The target is a flavodoxin-like domain-containing protein from Arachnia propionica. The site spans the face of a helix, neighbouring strands and the loops around them. The binder is a nanobody, numbered sequentially along its chain.

Target sequence: MSTLIIVESYFGNTLQIAHAIADALPNAKLQSFDEAPDAIPDDIDLLLLGAPTHETALPSPKSRHSAATRNSAGSTNRVQPPPQRGLAEWAKHATIPAGTRTITFDTSAGRFATMFGCAAKAAAKQLRTRGFQVERGPSFTVTAGDVLATGQQEQAAQWAASLLSKN

Starting nanobody: DVQLQESGGGSVQAGGSLTLSCTASGLISSRDAMGWYRQAPGKERELIATIYPGLGIYYKDSVQGRFIITRDNTGDNTKSTVTLQMNRLKPEDTAVYYCNTGKLFSREGTWGQGTRVTVSS

Folding the sequences together gives this model.
């Protein structure tokens, strides 16, 4: 089973979840949306699309800029160029083969993922509107300090392992 | 053609610190990830820290809070140095440490020759 994980992340939380998922799968690759192909290769069995939830939705250029500004102010170790695109922009032009199982996931602050919306739901809706079959996957909890809640990486690994049993 | 050169390995007592460096001798895009793996005797090579342009920094849980990865591009973006500051070293940190650049989890990435770190109790 070949898995491609494509993510965007600004405080490291979604990236940590993506790594926990990748480690639980036998043949996973992880890329940013800047580096991801628009046309997903037909030898990818599982496509996982991850983003943090910004104001109950997918990150936007404005919200990415705000996140990058806030992260730079709080960090003494800044080396990365800002991303040029995220999941929302990629989804406008992406093509996904019919044989590729596609699932979205996100990181979200607490109960907002269940009440007001989240990046995984928004991404799934955007791709479905373009005619692709996409499952909305889990939301992983971020605390007020912009860090993952305890146990979220373990839950991500368990969720990833469950995908192997349903394959 | 990119060649990676690791340095800074050696022997230290538990609780000590070491700084590893990796310098590329060719063009590395500012968009490519750079990171550190390690391989302990009898174990598989494992990813321990990576700087992803546009995604941020990843640390494996066993080194989080003790190791600090940094990347500095000398001059323009055509030459890069990545460092790994290792603090509060433990005997289980004993391994050969490898620098890598390229796409994440890709076997197509460029590897260095490795630098040995030994932590005695």
């Amino acid at each position: 089973m070949s898995t491609l994980i494509i993510v965007e992340s600004y405080f490291g939380n979604t990236l940590q979840i993506a790594h926990a998922i990748a480690d639980a799968l036998p043949n996973a690759k992880l890329q940013s949306f800047d580096e991801a192909p628009d046309a997903i290769p037909d030898d990818i069995d599982l496509l996982l699309l991850g983003a943090p939830t910004h104001e109950t939705a997918l990150p936007s250029p404005k919200s990415r800029h705000s996140a990058a500004t806030r992260n730079s102010a709080g960090s003494t170790n800044r080396v990365q160029p800002p991303p040029q695109r995220g999941l929302a922009e990629w989804a406008k032009h992406a093509t996904i083969p019919a044989g590729t199982r596609t699932i979205t996931f996100d990181t979200s602050a607490g109960r907002f993922a269940t009440m007001f919306g989240c990046a995984a739901k928004a991404a799934a809706k955007q791709l479905r509107t373009r005619g692709f079959q996409v499952e909305r996957g889990p939301s992983f909890t971020v605390t007020a300090g912009d860090v993952l809640a305890t146990g979220q990486q373990e839950q991500a690994a368990q969720w990833a392992a469950s995908l192997l049993s349903k394959n | 053609d990119v060649q990676l050169q690791e340095s800074g390995g050696g022997s230290v007592q538990a609780g000590g610190s070491l700084t590893l460096s990796c310098t590329a001798s060719g063009l590395i895009s500012s968009r490519d990830a750079m990171g550190w793996y390690r391989q302990a005797p009898g174990k598989e090579r494992e990813l321990i820290a990576t700087i992803y342009p546009g995604l941020g920094i990843y640390y494996k849980d066993s080194v989080q809070g003790r190791f600090i990865i940094t990347r500095d591009n000398t001059g323009d973006n055509t030459k890069s140095t990545v460092t790994l500051q290792m603090n509060r070293l433990k005997p289980e940190d004993t391994a050969v440490y490898y620098c890598n650049t390229g796409k994440l989890f890709s076997r197509e990435g460029t590897w260095g020759q490795g630098t040995r770190v030994t932590v005695s109790s």

All structures and outcomes here are computed predictions about the interface, not measurements. Each design changes the incumbent, the best nanobody so far, which stays until another beats it.

Does changing Tyr52 to Met, Leu55 to Ile and Tyr58 to Glu give better predicted affinity than the incumbent has? No, far poorer. In the incumbent, both CDR2 tyrosines rest against target Leu15 and His19, Tyr52 hydrogen-bonds to His19, and Leu55 nestles among target Val7, Glu8, Leu15 and Ser32. The variant cannot be placed reliably, perhaps because both rings are gone.

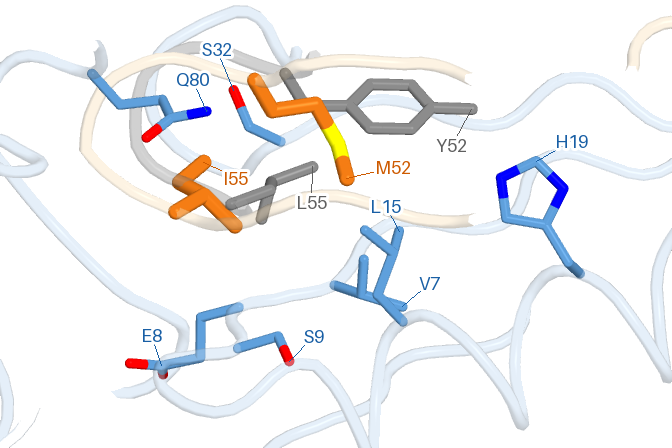
Leu55 to Ile and Tyr52 to Met near target Val7, Leu15 and His19, with old side chains gray, new ones orange and target residues blue. Throughout, dashed lines are the polar contacts of just the one model drawn; the discussion ignores those that don't recur across predictions.

What is the call on Ile51 to Gln: keep, cut or indifferent? Indifferent; predicted binding is about flat. This CDR2 isoleucine has no consistent partner, and glutamine only grazes target Gln80. Ile51 stays.

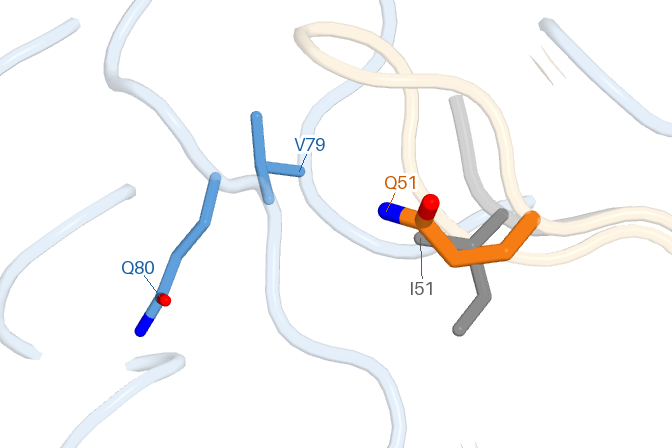
Ile51 to Gln near target Val79 and Gln80.

Compared with the incumbent, has the Tyr52 to His, Tyr58 to Thr version improved binding? No, predicted binding has declined sharply, and no dependable pose emerges. Histidine's smaller, more polar ring and threonine's short branch probably cannot cover target Leu15 and His19 as the tyrosines do.

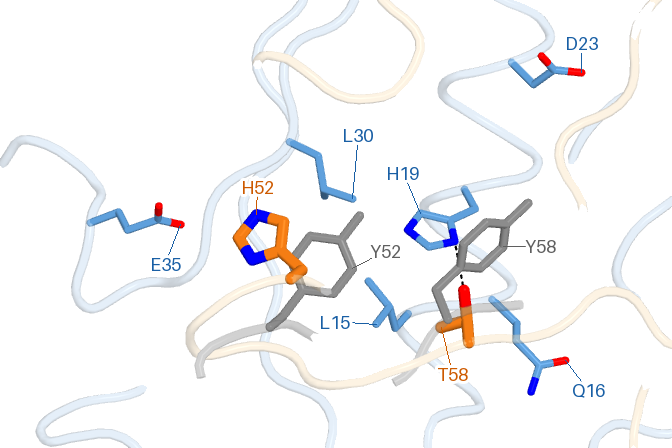
Tyr58 to Thr and Tyr52 to His near target Leu15, Gln16 and His19.

Would swapping the incumbent for the Phe105 to Pro variant improve our hit? Yes, a predicted improvement, and it becomes the incumbent. In CDR3, phenylalanine lies against target His19, Ala22 and Leu30; proline trades Ala22 for Lys29. Binder Tyr58 leaves target Leu15, but binder Leu104 gains a backbone-to-backbone hydrogen bond with target Leu30. Proline's rigidity may position the loop for that bond.

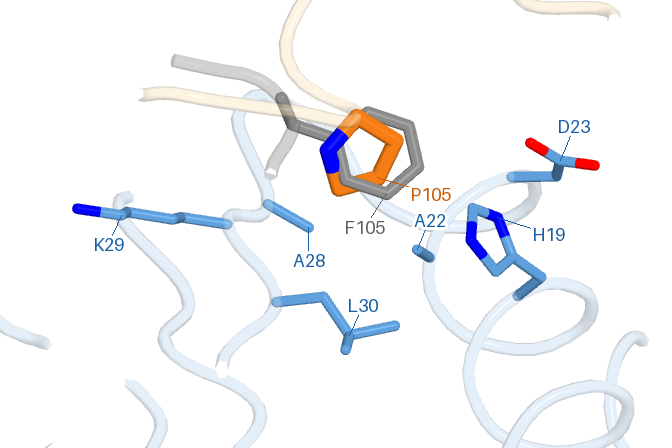
Phe105 to Pro near target His19, Ala22, Lys29 and Leu30.

Does changing Tyr52 to Met, Leu55 to Ala and Tyr58 to Trp improve affinity? No, predicted affinity is much poorer. The binder shifts, and Met52 lies along target Leu30, Gln31 and Ser32, without tyrosine's hydrogen bond to His19. Small Ala55 only skims leucine's old patch. Trp58 covers target Leu15, Gln16 and His19, but binder Pro105 loses its contacts.

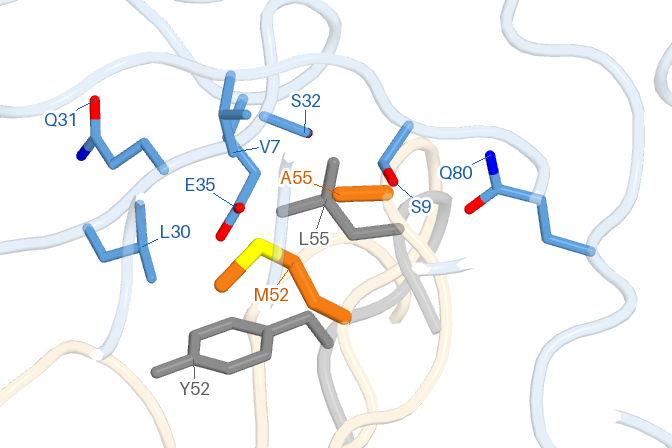
Leu55 to Ala and Tyr52 to Met near target Val7, Leu30 and Ser32.

Keep, cut or indifferent on Leu104 to Gly with Pro105 to Phe? Keep; predicted binding improves, making this the incumbent. The backbone bond to target Leu30 passes from binder position 104 to Phe105. Gly104 bonds through its backbone to target Glu35, and binder Ser106 meets target Lys29. Only Gly104 now differs from the start, suggesting that its small size or flexibility helps CDR3 settle.

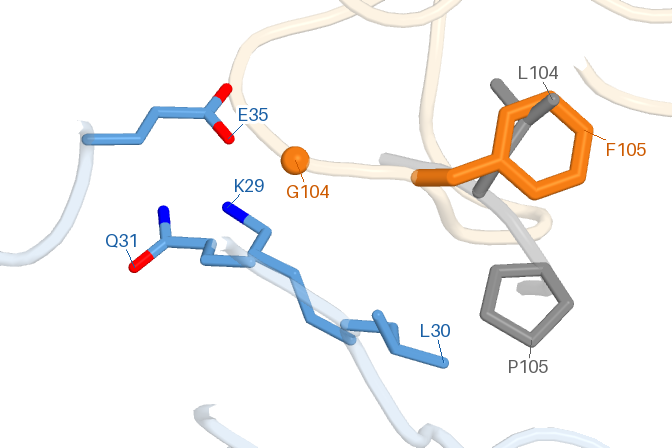
Pro105 to Phe and Leu104 to Gly near target Lys29, Leu30 and Glu35.

Has binding improved in the version with Ile57 to Pro, Gly102 to Ala and Glu108 to Asp? No, predicted binding is on a par, so the incumbent stays. In CDR2, Pro57 lacks isoleucine's backbone bond to target Asn77, while the CDR3 changes give up faint contacts. The pose shifts: binder Gly56 and Gln64 hydrogen-bond to target Ser9 and Gln16 respectively, but Phe105 loses its bond to target Leu30. Gains and losses seem to cancel.

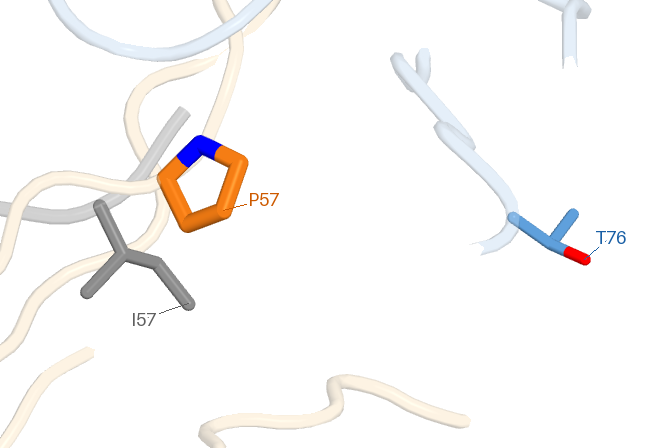
Ile57 to Pro near target Thr76.

Would the Tyr52 to Asp, Gly104 to Ser variant improve our hit? No, a predicted setback. Short, charged Asp52 holds no lasting contact, whereas tyrosine reaches target Leu15, His19 and Leu30. Ser104 leans on target Gln31 instead of bonding to Glu35. Either change could be responsible.

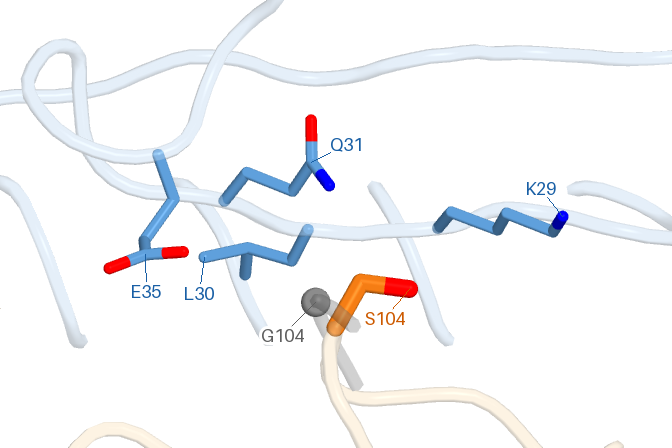
Gly104 to Ser near target Gln31 and Glu35.

Does Gly102 to Ala with Glu108 to Asp give better affinity? No, it is predicted to be far poorer. Ala102 loses glycine's light touch on target Glu35, and binder Ser106 leaves target Lys29. Yet Asp108 forms a salt bridge with that lysine, so the contacts hardly explain so large a drop.

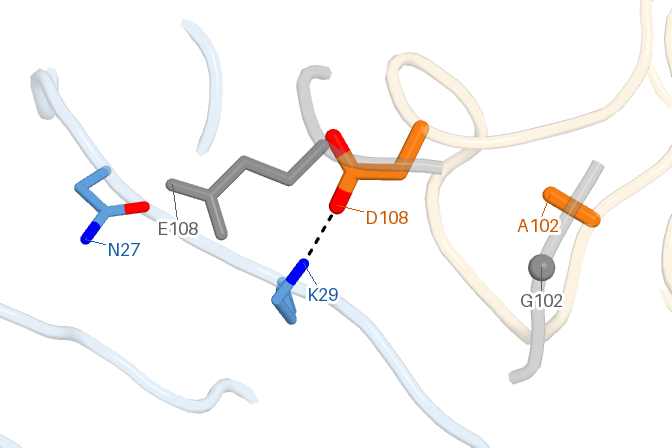
Glu108 to Asp and Gly102 to Ala near target Asn27 and Lys29.

What is the call on Ile57 to Pro alone? Cut; predicted binding worsens. Proline sits against target Asn77 but, having no backbone NH, cannot donate a hydrogen bond. Isoleucine's bond to Asn77 disappears, and new links, from binder Pro53 to target Ser32 and binder Glu108 to target Lys29, apparently fail to compensate in this setting.

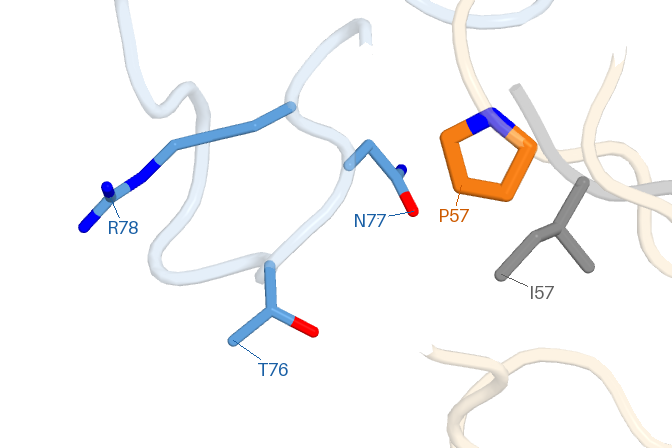
Ile57 to Pro near target Thr76, Asn77 and Arg78.

Against the incumbent, has Glu108 to Asp alone improved binding? No, predicted binding has declined. The shorter acid brushes target Lys29 instead of Asn27, and binder Gly54 gains a backbone bond with target Pro81. These contacts leave the decline unexplained.

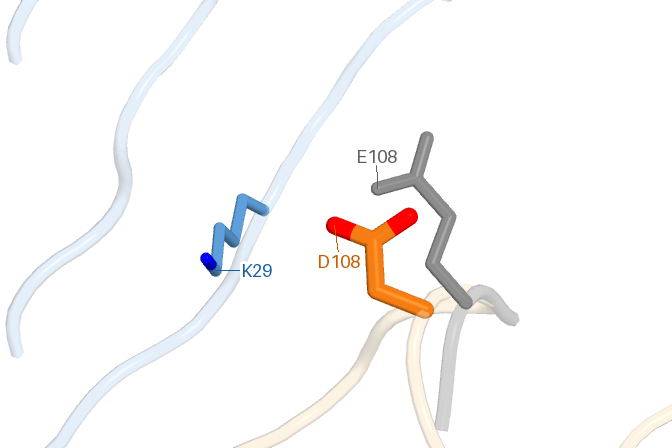
Glu108 to Asp near target Lys29.

Would swapping in Gly56 to Tyr and Tyr59 to Val improve our hit? No, a large predicted setback, with no trustworthy placement. In the incumbent's CDR2, Gly56 lies close to target Leu15 and the Asn77 to Val79 loop, and Tyr59 grazes target Gln16. A bulky ring may not fit at 56, though valine could share the blame.

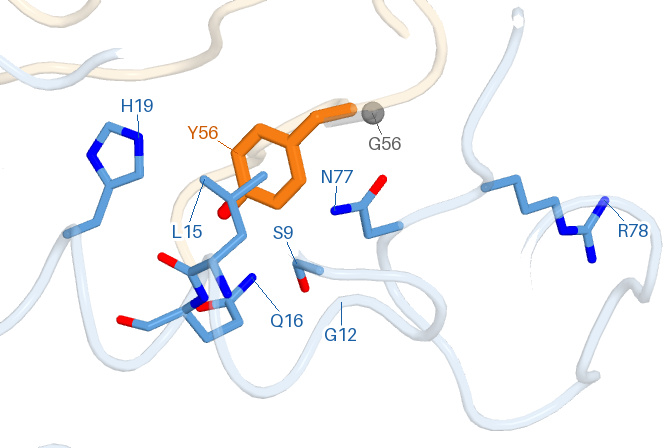
Gly56 to Tyr near target Ser9, Leu15 and Asn77.

Does changing Asp32 to Asn, Tyr52 to Thr and Gly104 to Arg give better affinity? No, much poorer in the prediction. Asn32, in CDR1, removes a negative charge beside target Glu35, which should ease repulsion. However, Thr52 loses tyrosine's hold on target Leu15 and His19, Arg104 lies against target Lys29 rather than bonding to Glu35, and binder Phe105 loses its bond to target Leu30.

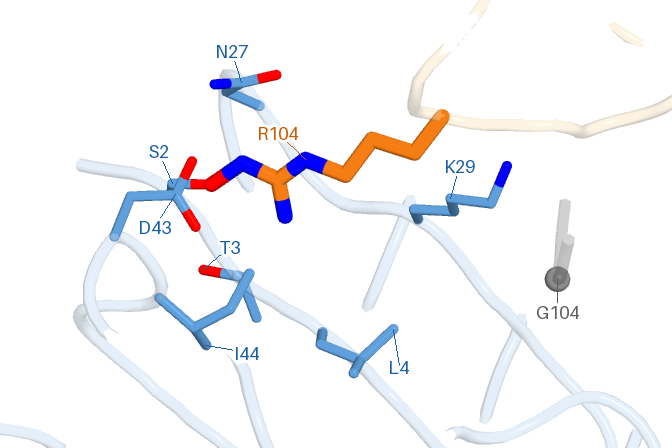
Gly104 to Arg near target Asn27, Lys29 and Asp43.

Keep, cut or indifferent on Ala33 to Ser, Ile57 to Pro and Gly102 to Ala? Keep; predicted binding improves, and this becomes the incumbent. Neither Ser33, in CDR1, nor Ala102 holds a target contact, and Pro57 rests on target Asn77. The binder repositions, losing Phe105's bond to target Leu30. In return, Gly56 pairs backbones with target Ser9, and framework Asp61 hydrogen-bonds to target Gln153. Since Pro57 alone is predicted to hurt, the combination probably works by reshaping the loops.

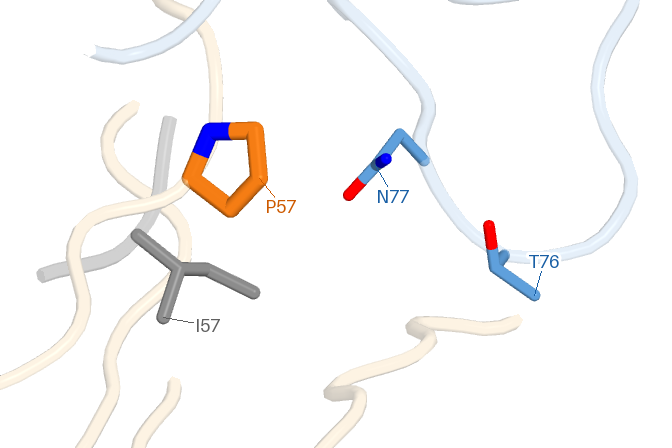
Ile57 to Pro near target Thr76 and Asn77.

Has the Ser30 to Leu, Pro57 to Glu version improved binding? No, predicted binding has fallen steeply. Leu30, in the binder's CDR1, settles against target Pro81, and Glu57 hydrogen-bonds to target Gln16 and Asn77. But binder Gly54 and Gly56 lose their backbone bonds to target Gln80 and Ser9, which may matter more than the additions.

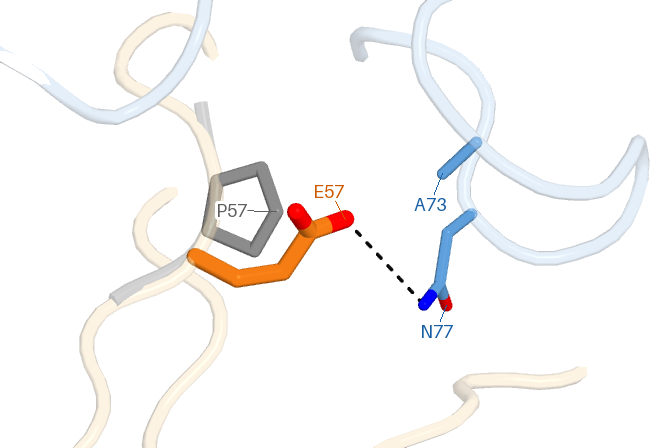
Pro57 to Glu near target Ala73 and Asn77.

Would the Arg31 to Asn, Gly104 to Asp variant improve our hit? No, a major predicted setback. In CDR1, Arg31 has no regular partner and Asn31 only skims target Glu35. Asp104 brings a negative charge near that same glutamate, plausibly repelling it. The pose moves, breaking binder Gly56's bond to target Ser9 and binder Asp61's to target Gln153.

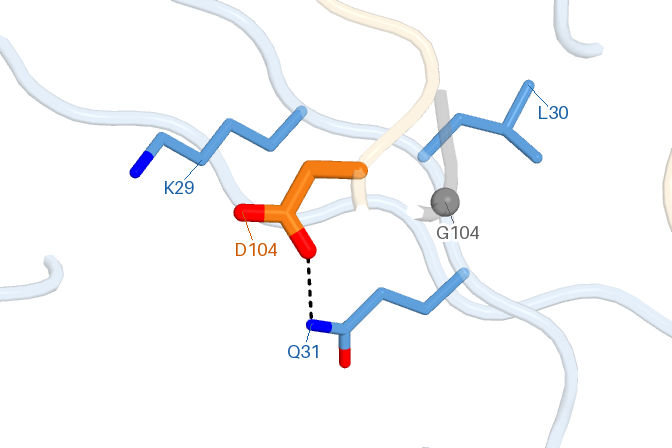
Gly104 to Asp near target Lys29, Leu30 and Gln31.

The best design overall carries Ala33 to Ser, Ile57 to Pro, Gly102 to Ala and Leu104 to Gly. Its interface is confidently modelled, and it is predicted to bind far better than the start.

Final nanobody: DVQLQESGGGSVQAGGSLTLSCTASGLISSRDSMGWYRQAPGKERELIATIYPGLGPYYKDSVQGRFIITRDNTGDNTKSTVTLQMNRLKPEDTAVYYCNTAKGFSREGTWGQGTRVTVSS

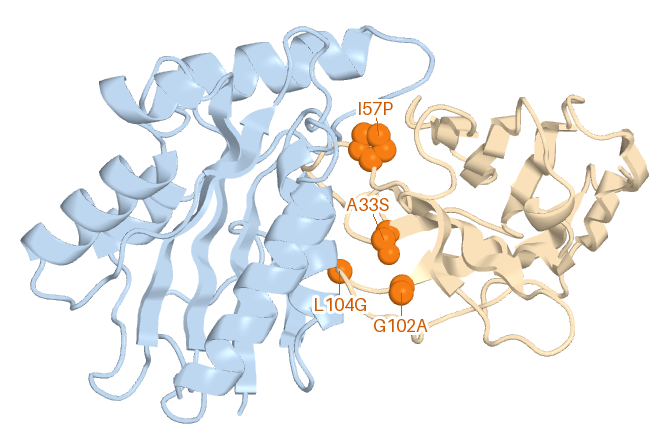
The whole final complex, target pale blue and binder pale orange, with side chains that differ from the start as orange spheres.

The predictions favor a binder that covers target Leu15 and His19 with tyrosines at 52 and 58, with Tyr52 also hydrogen-bonding to His19. Hydrophobic Leu55 fits between target Leu15 and Ser32, and Phe105 against target Leu15, Leu30 and Gln31. Glycines at 54 and 56 bring the backbone close enough to bond with target Gln80 and Ser9. Around the edge, binder Gln64 and Asp61 hydrogen-bond to target Gln16 and Gln153 respectively, and positively charged Arg107 pairs with target Asp23. Glycine is favored at 104, and proline at 57 only alongside Ser33 and Ala102.

The predictions argue against shortening Glu108 to Asp and, less certainly because these changes never come alone, against replacing Tyr52 or Tyr58, adding bulk at 56, or placing an acid near target Glu35.